# Mutations at an antibody interface with NAD(P)H-dependent oxidoreductase subunit E

The target is NAD(P)H-dependent oxidoreductase subunit E from Oscillospiraceae.

Target sequence: MKRLDVNVCVCTQCVMNGALEIAESVKSLQKLKNQLRFDTSVRVNATEKLCDGTCKDASPLVVVDGEPIEKATSDAVMAKIISKIAKG

Starting antibody Fv, numbered sequentially along each chain: VH: QVQLVESGPEMRKPGESLKISCKTSGYSFTSSGIAWVRQLPGKGLQWMGIIYPEDGETRYHPSVQGHVTMSTDSSLTTAYLQWSSLKASDTGIYYCARTKVFIPDISLIQSWGQGTLVTVSS VL: DIQLTQSPDSLAVSLGERATINCKSSQSLYHDLFKVHLLAWYQHKSGQPPKLLFFWGKDRFSGVSDRFSGSGSGTDFTLTIDNLQAEDVALYYCQHLMGLPHNFGQGTKLEIK

Folding the sequences together gives this model.
């Protein structure tokens, strides 16, 4: 079983710009486990280690399997996850 | 590396039965779906259906529903396509394909067998 | 059933030039949950099995040349081949993955002018 890590920045600026809503949207894949047949486990990690608290123009910052998404949206993050699963 | 090796060319007459095979290797057989795609003379690619080796569930294109049967043998990591009664219009090349499955209705073909020529004529 | 119509049915393009192949779906291929377009492109060379080129409309599969690109959204999708080379002579197919059956387009034949 492959593991795909989604690291969501939870510094103050990113939280104020919707980071927690992004994390919840990704977690919705975990709730559909009985319907999904792909063998990749999607793991959501909340972390302040993605930036030193100065995300500014990059906020909200999300890293999907090592690839950063700046000014992230739930849609962009989901699409990237599905693309990475299809490649892996 | 992923490989799908199909059985060799077949010649039959209308009304005869046939079972062709698709031997797989290089991946977990039950973690993927196997699609069958055919190309009839002068035509493009036609998706025929998919089988999920994990539980044996099958989905057929309406144009072949009831005419062909898909099956698998997990101990041999092999998929099969069979006809109980061939028609001349079945003449064509038949590909098996490994799919990445997301949900039963969404599966992406990523690897193909070399194709099996099936010739059906009087 | 969702139908895919490719255009043109065939085209001839000079070496080094750009080839453009279009695929139009009878319905939107956007998946609201996965946030991707459920459209794939294949290359089928004579005497070989088909080869996956692009998926989700615009995502390149492993080992596919940078000369190829996929684009489009909704119902309209495009495969573009830049700097055309002799080995690109093939049939090209789109396929949708939005519900069963997973129909292919009718194919587009690409030749060297």
């Amino acid at each position: 079983m492959k593991r795909l890590d989604v690291n969501v920045c939870v510094c103050t600026q990113c939280v104020m710009n919707g980071a927690l809503e992004i994390a919840e949207s990704v977690k919705s894949l975990q709730k559909l486990k009985n319907q999904l047949r792909f063998d990749t486990s999607v793991r959501v990690n909340a972390t302040e280690k993605l930036c030193d608290g100065t995300c500014k123009d990059a906020s909200p910052l999300v890293v999907v399997d090592g690839e950063p998404i700046e000014k992230a949206t739930s849609d962009a993050v989901m699409a990237k996850i599905i693309s990475k699963i299809a490649k892996g | 590396q992923v490989q799908l090796v199909e059985s060799g060319p077949e010649m039959r007459k209308p009304g005869e039965s046939l079972k062709i095979s698709c031997k797989t290797s290089g991946y977990s057989f039950t973690s993927s779906g196997i699609a069958w795609v055919r190309q009839l003379p002068g035509k493009g690619l036609q998706w025929m259906g998919i089988i999920y080796p994990e539980d044996g569930e099958t989905r057929y294109h309406p144009s072949v529903q009831g005419h062909v049967t898909m099956s698998t043998d997990s101990s041999l990591t092999t998929a099969y396509l069979q006809w109980s009664s061939l028609k001349a219009s079945d003449t064509g090349i038949y590909y098996c394909a490994r799919t990445k499955v997301f949900i039963p209705d969404i599966s992406l073909i990523q690897s193909w067998g070399q194709g099996t020529l099936v010739t059906v004529s009087s | 059933d969702i139908q895919l119509t490719q255009s043109p049915d065939s085209l001839a393009v000079s070496l080094g030039e750009r080839a453009t192949i279009n695929c139009k779906s009878s319905q939107s291929l956007y998946h609201d949950l996965f946030k991707v377009h459920l459209l794939a492109w294949y290359q089928h060379k004579s005497g070989q099995p088909p080869k996956l080129l692009f998926f989700w409309g615009k995502d390149r599969f492993s080992g596919v040349s940078d000369r190829f690109s996929g684009s489009g959204s909704g119902t309209d999708f495009t495969l573009t081949i830049d700097n055309l080379q002799a080995e690109d002579v093939a049939l090209y197919y789109c396929q949708h993955l939005m519900g069963l059956p997973h129909n292919f387009g009718q194919g587009t034949k690409l030749e060297i002018k």

All structures and binding effects described here are computed predictions, not laboratory measurements.

## CDR-H3 and the light-chain loops

The first mutant, heavy Leu108Gly + light Arg60Ser, replaces residues that graze target Ala86 and Lys87, respectively. All told, it is predicted to bind much more weakly than the starting design, which remains the template. No reliable pose emerges. Such marginal contacts hardly explain the loss, although glycine may loosen CDR-H3.

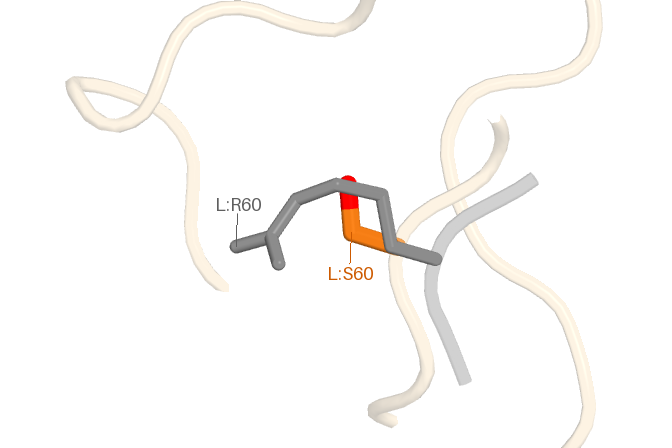
Light Arg60Ser overlaid on the earlier pose, with the old side chain gray and the new orange; target residues, blue elsewhere, are too distant to appear. Dashes in these pictures mark polar contacts in a single prediction; the text follows the consensus of the predictions, so the two can differ.

Heavy Val101Ile + light Phe34Tyr + light Val36Thr comes next. Heavy Val101 lies against target Arg37 and shares a backbone hydrogen bond with Phe38, while the light-chain pair covers target Leu36, Ala79 and Ile82. The predicted result is a large setback. The complex cannot be modelled confidently, perhaps because two hydroxyls enter a nonpolar patch.

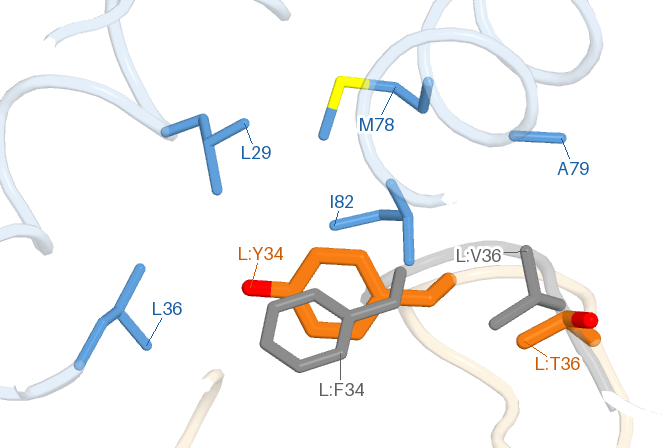
Light Phe34Tyr + Val36Thr with target Leu29, Leu36, Met78, Ala79 and Ile82.

Heavy Ile103Met changes a residue resting on target Leu36. This mutant is predicted to perform far better than the template and replaces it. Methionine touches the same leucine, so no new partner explains the gain; its flexible, unbranched chain may simply fit better.

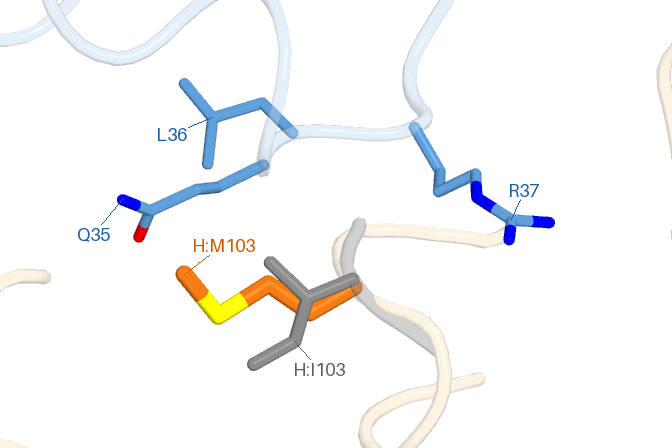
Heavy Ile103Met with target Gln35, Leu36 and Arg37.

## CDR-H2 and the adjoining helical face

Heavy Glu57Asp + light Lys35Ile alters two salt bridges, from the glutamate to target Arg37 and from the lysine to target Asp75. The lysine also lies along target Met78. Overall, predicted binding is much weaker, and the template stands. No dependable pose is found. Aspartate shortens the reach and isoleucine removes the charge, so either could contribute.

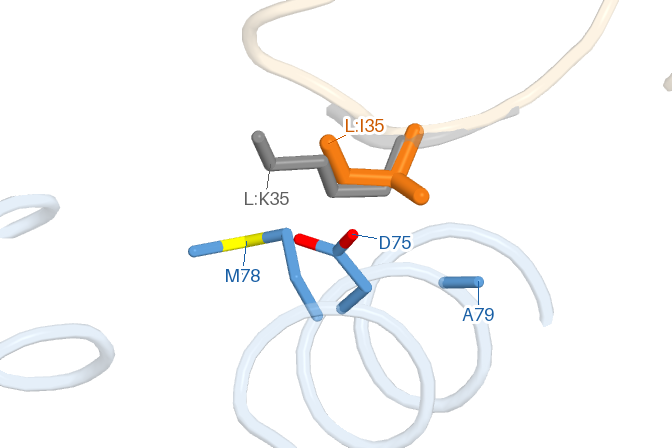
Light Lys35Ile with target Asp75, Met78 and Ala79.

In heavy Asp55Leu + light Asp59Ser, the heavy aspartate only brushes target Arg37, while the light one hydrogen-bonds to target Ser83. The prediction amounts to a setback. Leucine settles against the arginine, but serine scarcely reaches Ser83, and light Trp56 loses its hydrogen bond to the target Ile82 backbone. A new bond from heavy Lys100 to the target Ile85 backbone apparently fails to compensate.

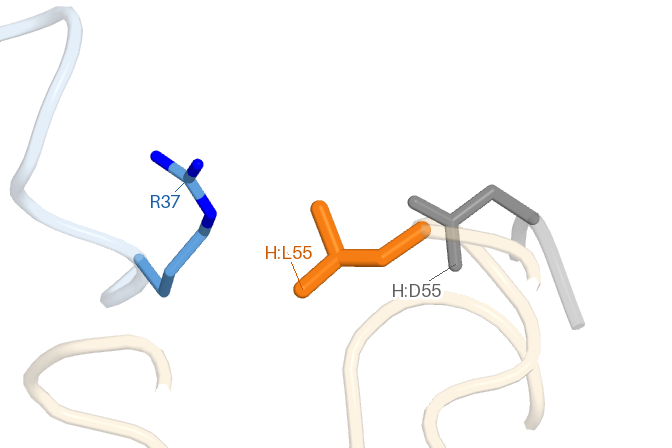
Heavy Asp55Leu with target Arg37.

Heavy Phe102Asp + heavy Leu108Tyr replaces a ring that contacts target Phe38, Ile82, Ile85 and Ala86, and a leucine that grazes Ala86. The mutant is expected to fare far worse than the template. It has no credible pose, plausibly because a carboxylate is costly to bury among nonpolar residues, though the bulky tyrosine may share responsibility.

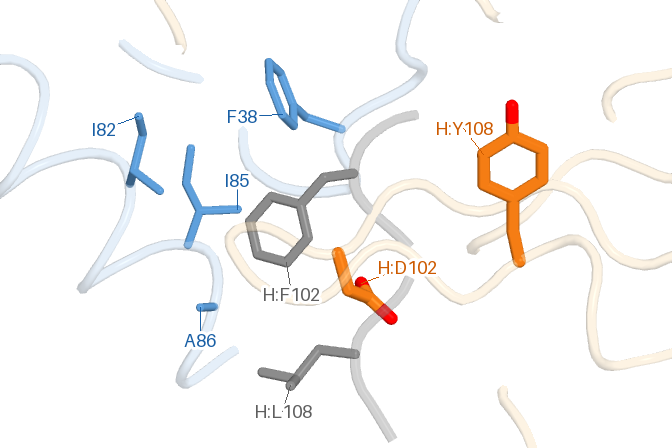
Heavy Phe102Asp + Leu108Tyr with target Phe38, Ile82, Ile85 and Ala86.

Heavy Ser31Asn + Tyr52Trp + Glu57Asp changes faint contacts with target Asp39 and Arg37, along with the glutamate's salt bridge to Arg37. On balance, predicted binding is about the same, and the template stays. Tryptophan still only skims the arginine, and the other two residues lack steady contacts. The bridge therefore seems dispensable, which points toward light Lys35Ile in the earlier pairing.

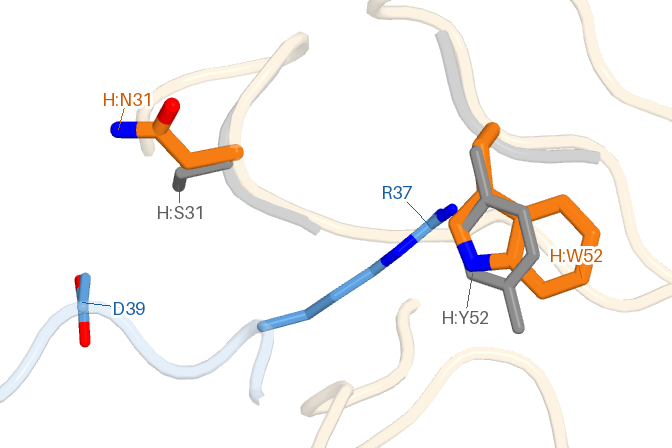
Heavy Ser31Asn + Tyr52Trp with target Arg37 and Asp39.

Light Leu33Asp + light Phe34Ile affects neighbours that cover target Leu32, Leu36 and Ile82. The computed outcome is a large setback, with no trustworthy pose. Adding a charge while removing a ring probably suits this hydrophobic surface poorly, but the two effects cannot be separated.

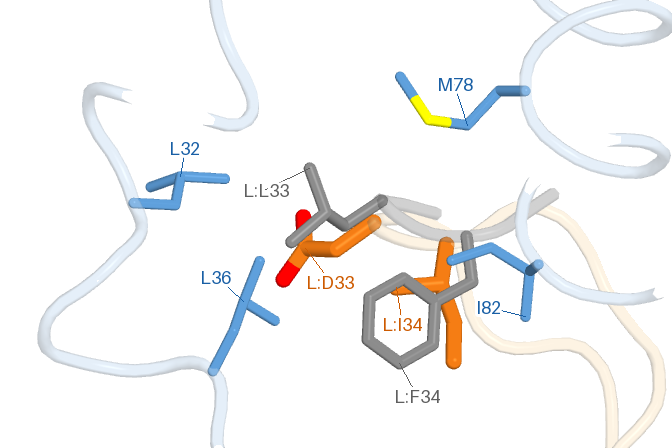
Light Leu33Asp + Phe34Ile with target Leu32, Leu36, Met78 and Ile82.

## The rim of the interface

Heavy Tyr52Phe + light Phe61Trp replaces a tyrosine at the edge of target Arg37 and a phenylalanine with no stable target contact. The mutant is predicted to outperform the template and succeeds it. Heavy Phe52 makes no steady contact, whereas light Trp61 reaches target Lys87, and light Arg60 gains a backbone hydrogen bond to that lysine. The larger ring probably extends the interface, although it is not tested alone.

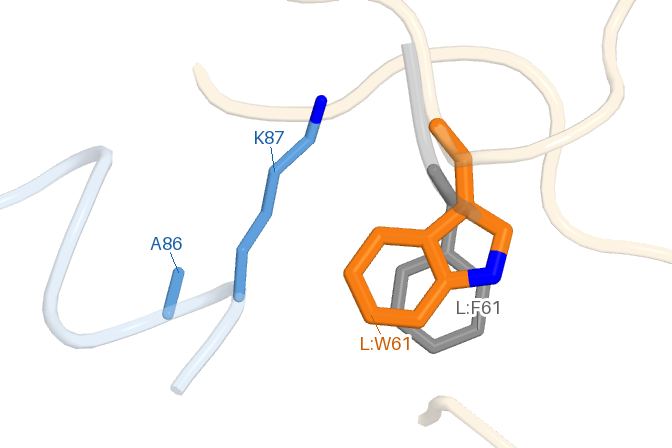
Light Phe61Trp with target Ala86 and Lys87.

Heavy Pro104Asp changes a proline lying against target Arg37. All told, predicted binding is essentially unchanged, and the mutation is set aside. Aspartate keeps the contact and adds a salt bridge, whose benefit may be offset by the cost of shedding water.

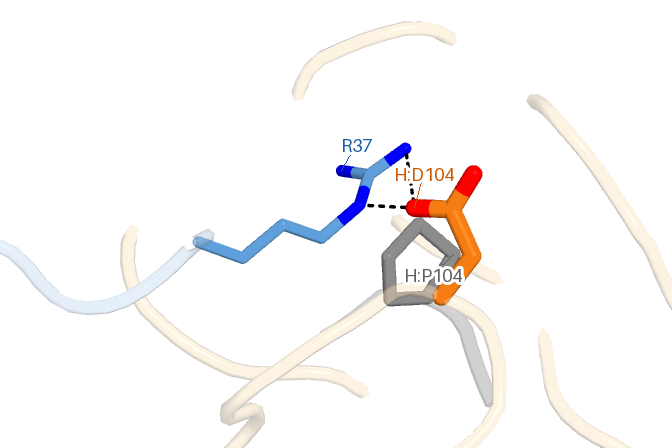
Heavy Pro104Asp with target Arg37.

In heavy Phe52Val + light Tyr30Arg + light Leu33Ser, the phenylalanine has no steady partner, the tyrosine grazes target Asp75, and the leucine sits on target Leu32. The change is predicted to be neutral and is not kept. Arginine forms a salt bridge with Asp75, but serine only skims Leu32, and heavy Met103 leaves target Leu36. Gains and losses may cancel.

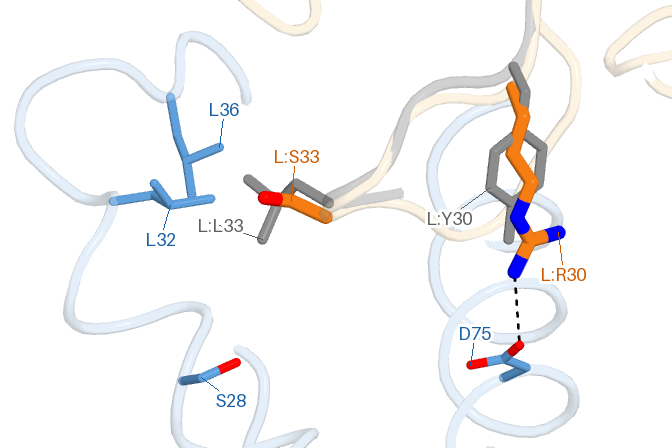
Light Tyr30Arg + Leu33Ser with target Ser28, Leu32, Leu36 and Asp75.

## The loop around target Arg37

Heavy Glu57Leu + Val101Pro + Pro104Asp replaces a glutamate now lacking steady contact and two residues that flank target Arg37. Predicted performance exceeds the template's, so all three mutations carry forward. Heavy Pro101 restores the backbone hydrogen bond to target Phe38, which the previous template lacked. Heavy Asp104 and Glu54 form salt bridges with the arginine, Phe52 rests against it, and Leu57 brushes it. Since Pro104Asp alone is neutral, the gain likely needs another mutation, perhaps the loop-stiffening proline.

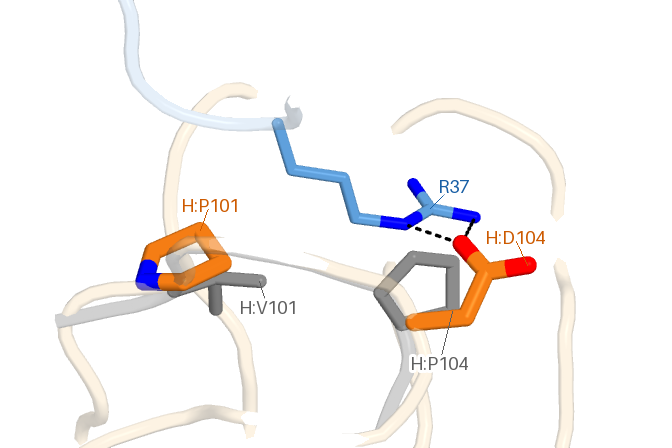
Heavy Val101Pro + Pro104Asp with target Arg37.

Heavy Asp104Phe replaces the residue just paired with target Arg37. Overall, the mutant is predicted to bind no differently, and aspartate stays. The ring lies against the arginine, heavy Glu54 loses its bridge, and heavy Lys100 trades its bridge to target Asp39 for hydrogen bonds to the target backbone. Packing and charge pairing seem interchangeable at this position.

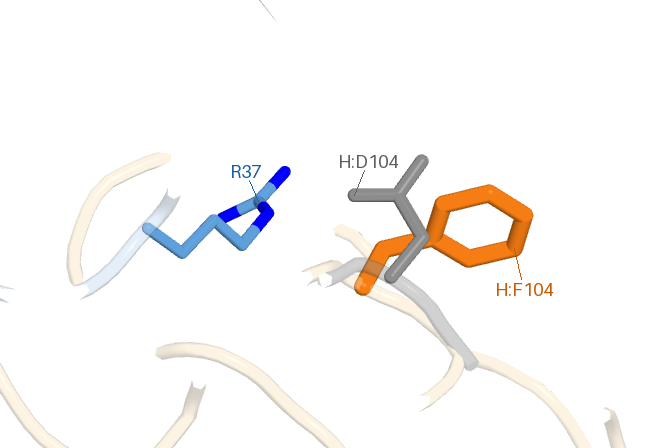
Heavy Asp104Phe with target Arg37.

Heavy Pro101Ile + Asp104Leu changes two residues touching target Arg37, the proline also bonding to the target Phe38 backbone. In sum, the model predicts a setback. Both replacements contact the arginine, but the backbone bond disappears, as do the arginine's contacts with heavy Phe52 and Asp55. Given the tolerance of heavy position 104, losing the proline is the likelier cause.

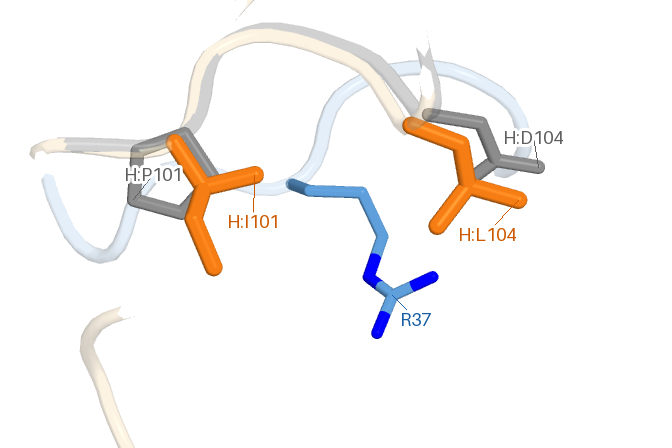
Heavy Pro101Ile + Asp104Leu with target Arg37.

## The target's C-terminal helix

Light Phe55Met alters a framework residue spanning target Ser83, Ala86 and Lys87. It is predicted to perform worse than the template. Methionine loses Ser83, light Trp56 loses its bond to the target Ile82 backbone, and heavy Lys100 its bridge to target Asp39. Although light Asp59 gains a bridge to Lys87, the flat ring seems to seat the helix better.

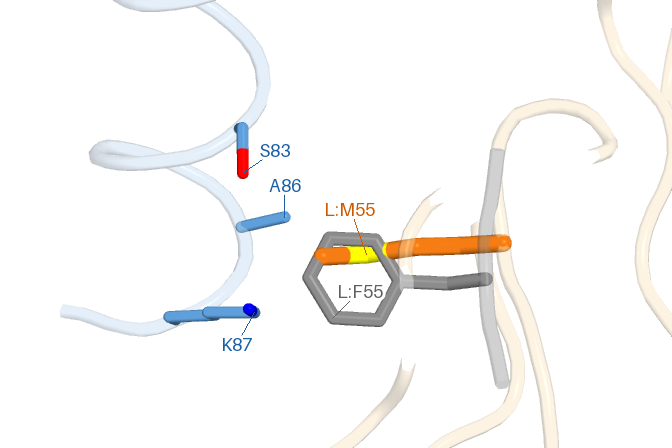
Light Phe55Met with target Ser83, Ala86 and Lys87.

Heavy Phe102Tyr + light Val36Ala + light Asp59Ser changes the ring between target Phe38 and the helix, the valine on target Ala79 and Ile82, and the partner of target Ser83. Taken together, they give much weaker predicted binding. Tyrosine keeps the ring's contacts and adds hydrogen bonds to the helix backbone, but alanine scarcely reaches Ile82 and serine disengages. Salt bridges to target Asp39 and Asp75 and the Phe38 backbone bond also vanish, suggesting that the smaller side chains let the interface shift.

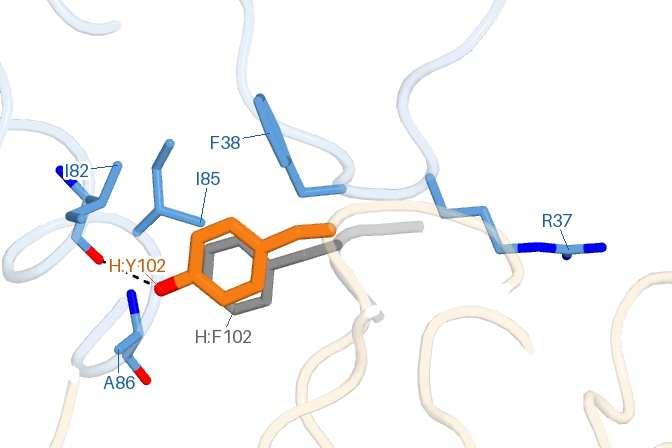
Heavy Phe102Tyr with target Arg37, Phe38, Ile82, Ile85 and Ala86.

Heavy Asp55Thr + heavy Phe102Tyr + light Lys35Ile combines the same ring substitution with changes to residues bridging target Arg37 and Asp75, respectively. The net prediction is a setback, and the template stands. Tyrosine again bonds to the helix backbone, threonine loses contact, and isoleucine touches target Asp75 and Met78 without a charge. Heavy Phe52 and Glu54 also release the arginine. Lost charge pairing is a plausible cause, though tyrosine's own effect remains unresolved.

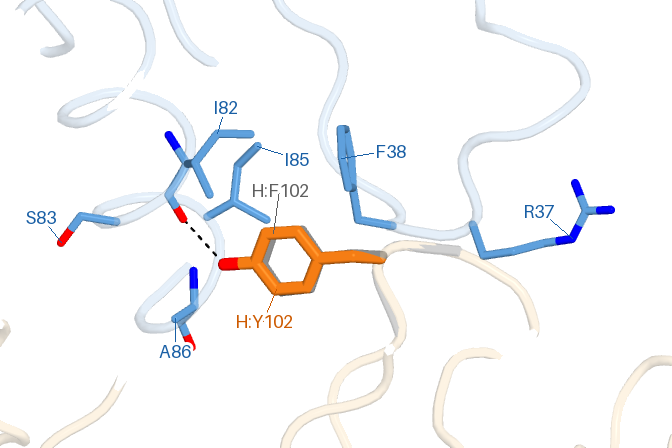
Heavy Phe102Tyr with target Arg37, Phe38, Ile82, Ser83, Ile85 and Ala86.

## What the target asks of a binder

The best design carries heavy Tyr52Phe + Glu57Leu + Val101Pro + Ile103Met + Pro104Asp and light Phe61Trp. It has a confidently modelled interface and is predicted to bind far better than the starting Fv.

Final sequence: VH: QVQLVESGPEMRKPGESLKISCKTSGYSFTSSGIAWVRQLPGKGLQWMGIIFPEDGLTRYHPSVQGHVTMSTDSSLTTAYLQWSSLKASDTGIYYCARTKPFMDDISLIQSWGQGTLVTVSS VL: DIQLTQSPDSLAVSLGERATINCKSSQSLYHDLFKVHLLAWYQHKSGQPPKLLFFWGKDRWSGVSDRFSGSGSGTDFTLTIDNLQAEDVALYYCQHLMGLPHNFGQGTKLEIK

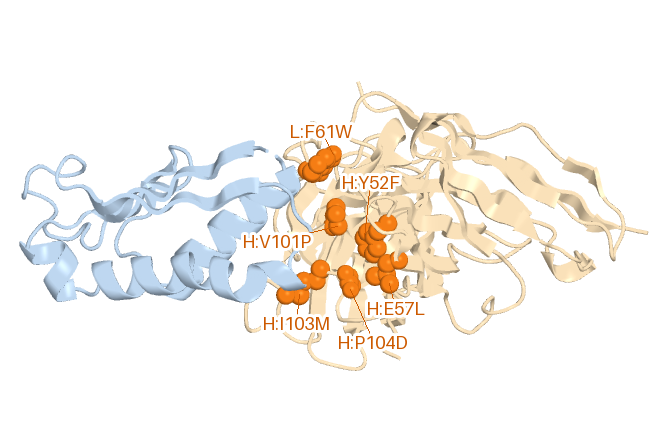
The final complex, with the target pale blue, the binder pale orange and the mutated side chains as orange spheres.

The predictions favor hydrophobic coverage of target Leu36, Phe38 and the helix around Ile82, supplied by heavy Phe102 and Met103 and light Phe34 and Val36. Further along the helix, they favor aromatic rings at light 55, 56 and 61, with light Asp59 bonding to target Ser83. Around target Arg37, they favor proline at heavy 101, backbone hydrogen bonds from CDR-H3 and nearby acidic residues, although heavy 52, 57 and 104 accept varied side chains. Light Lys35 and heavy Lys100 complement target Asp75 and Asp39.

The predictions disfavor replacing light Phe55 with methionine and, on evidence from combined mutations, making the hydrophobic contacts charged or smaller, or removing the charges at light 35, light 59 and heavy 55. An added salt bridge or hydrogen bond does not by itself ensure stronger predicted binding.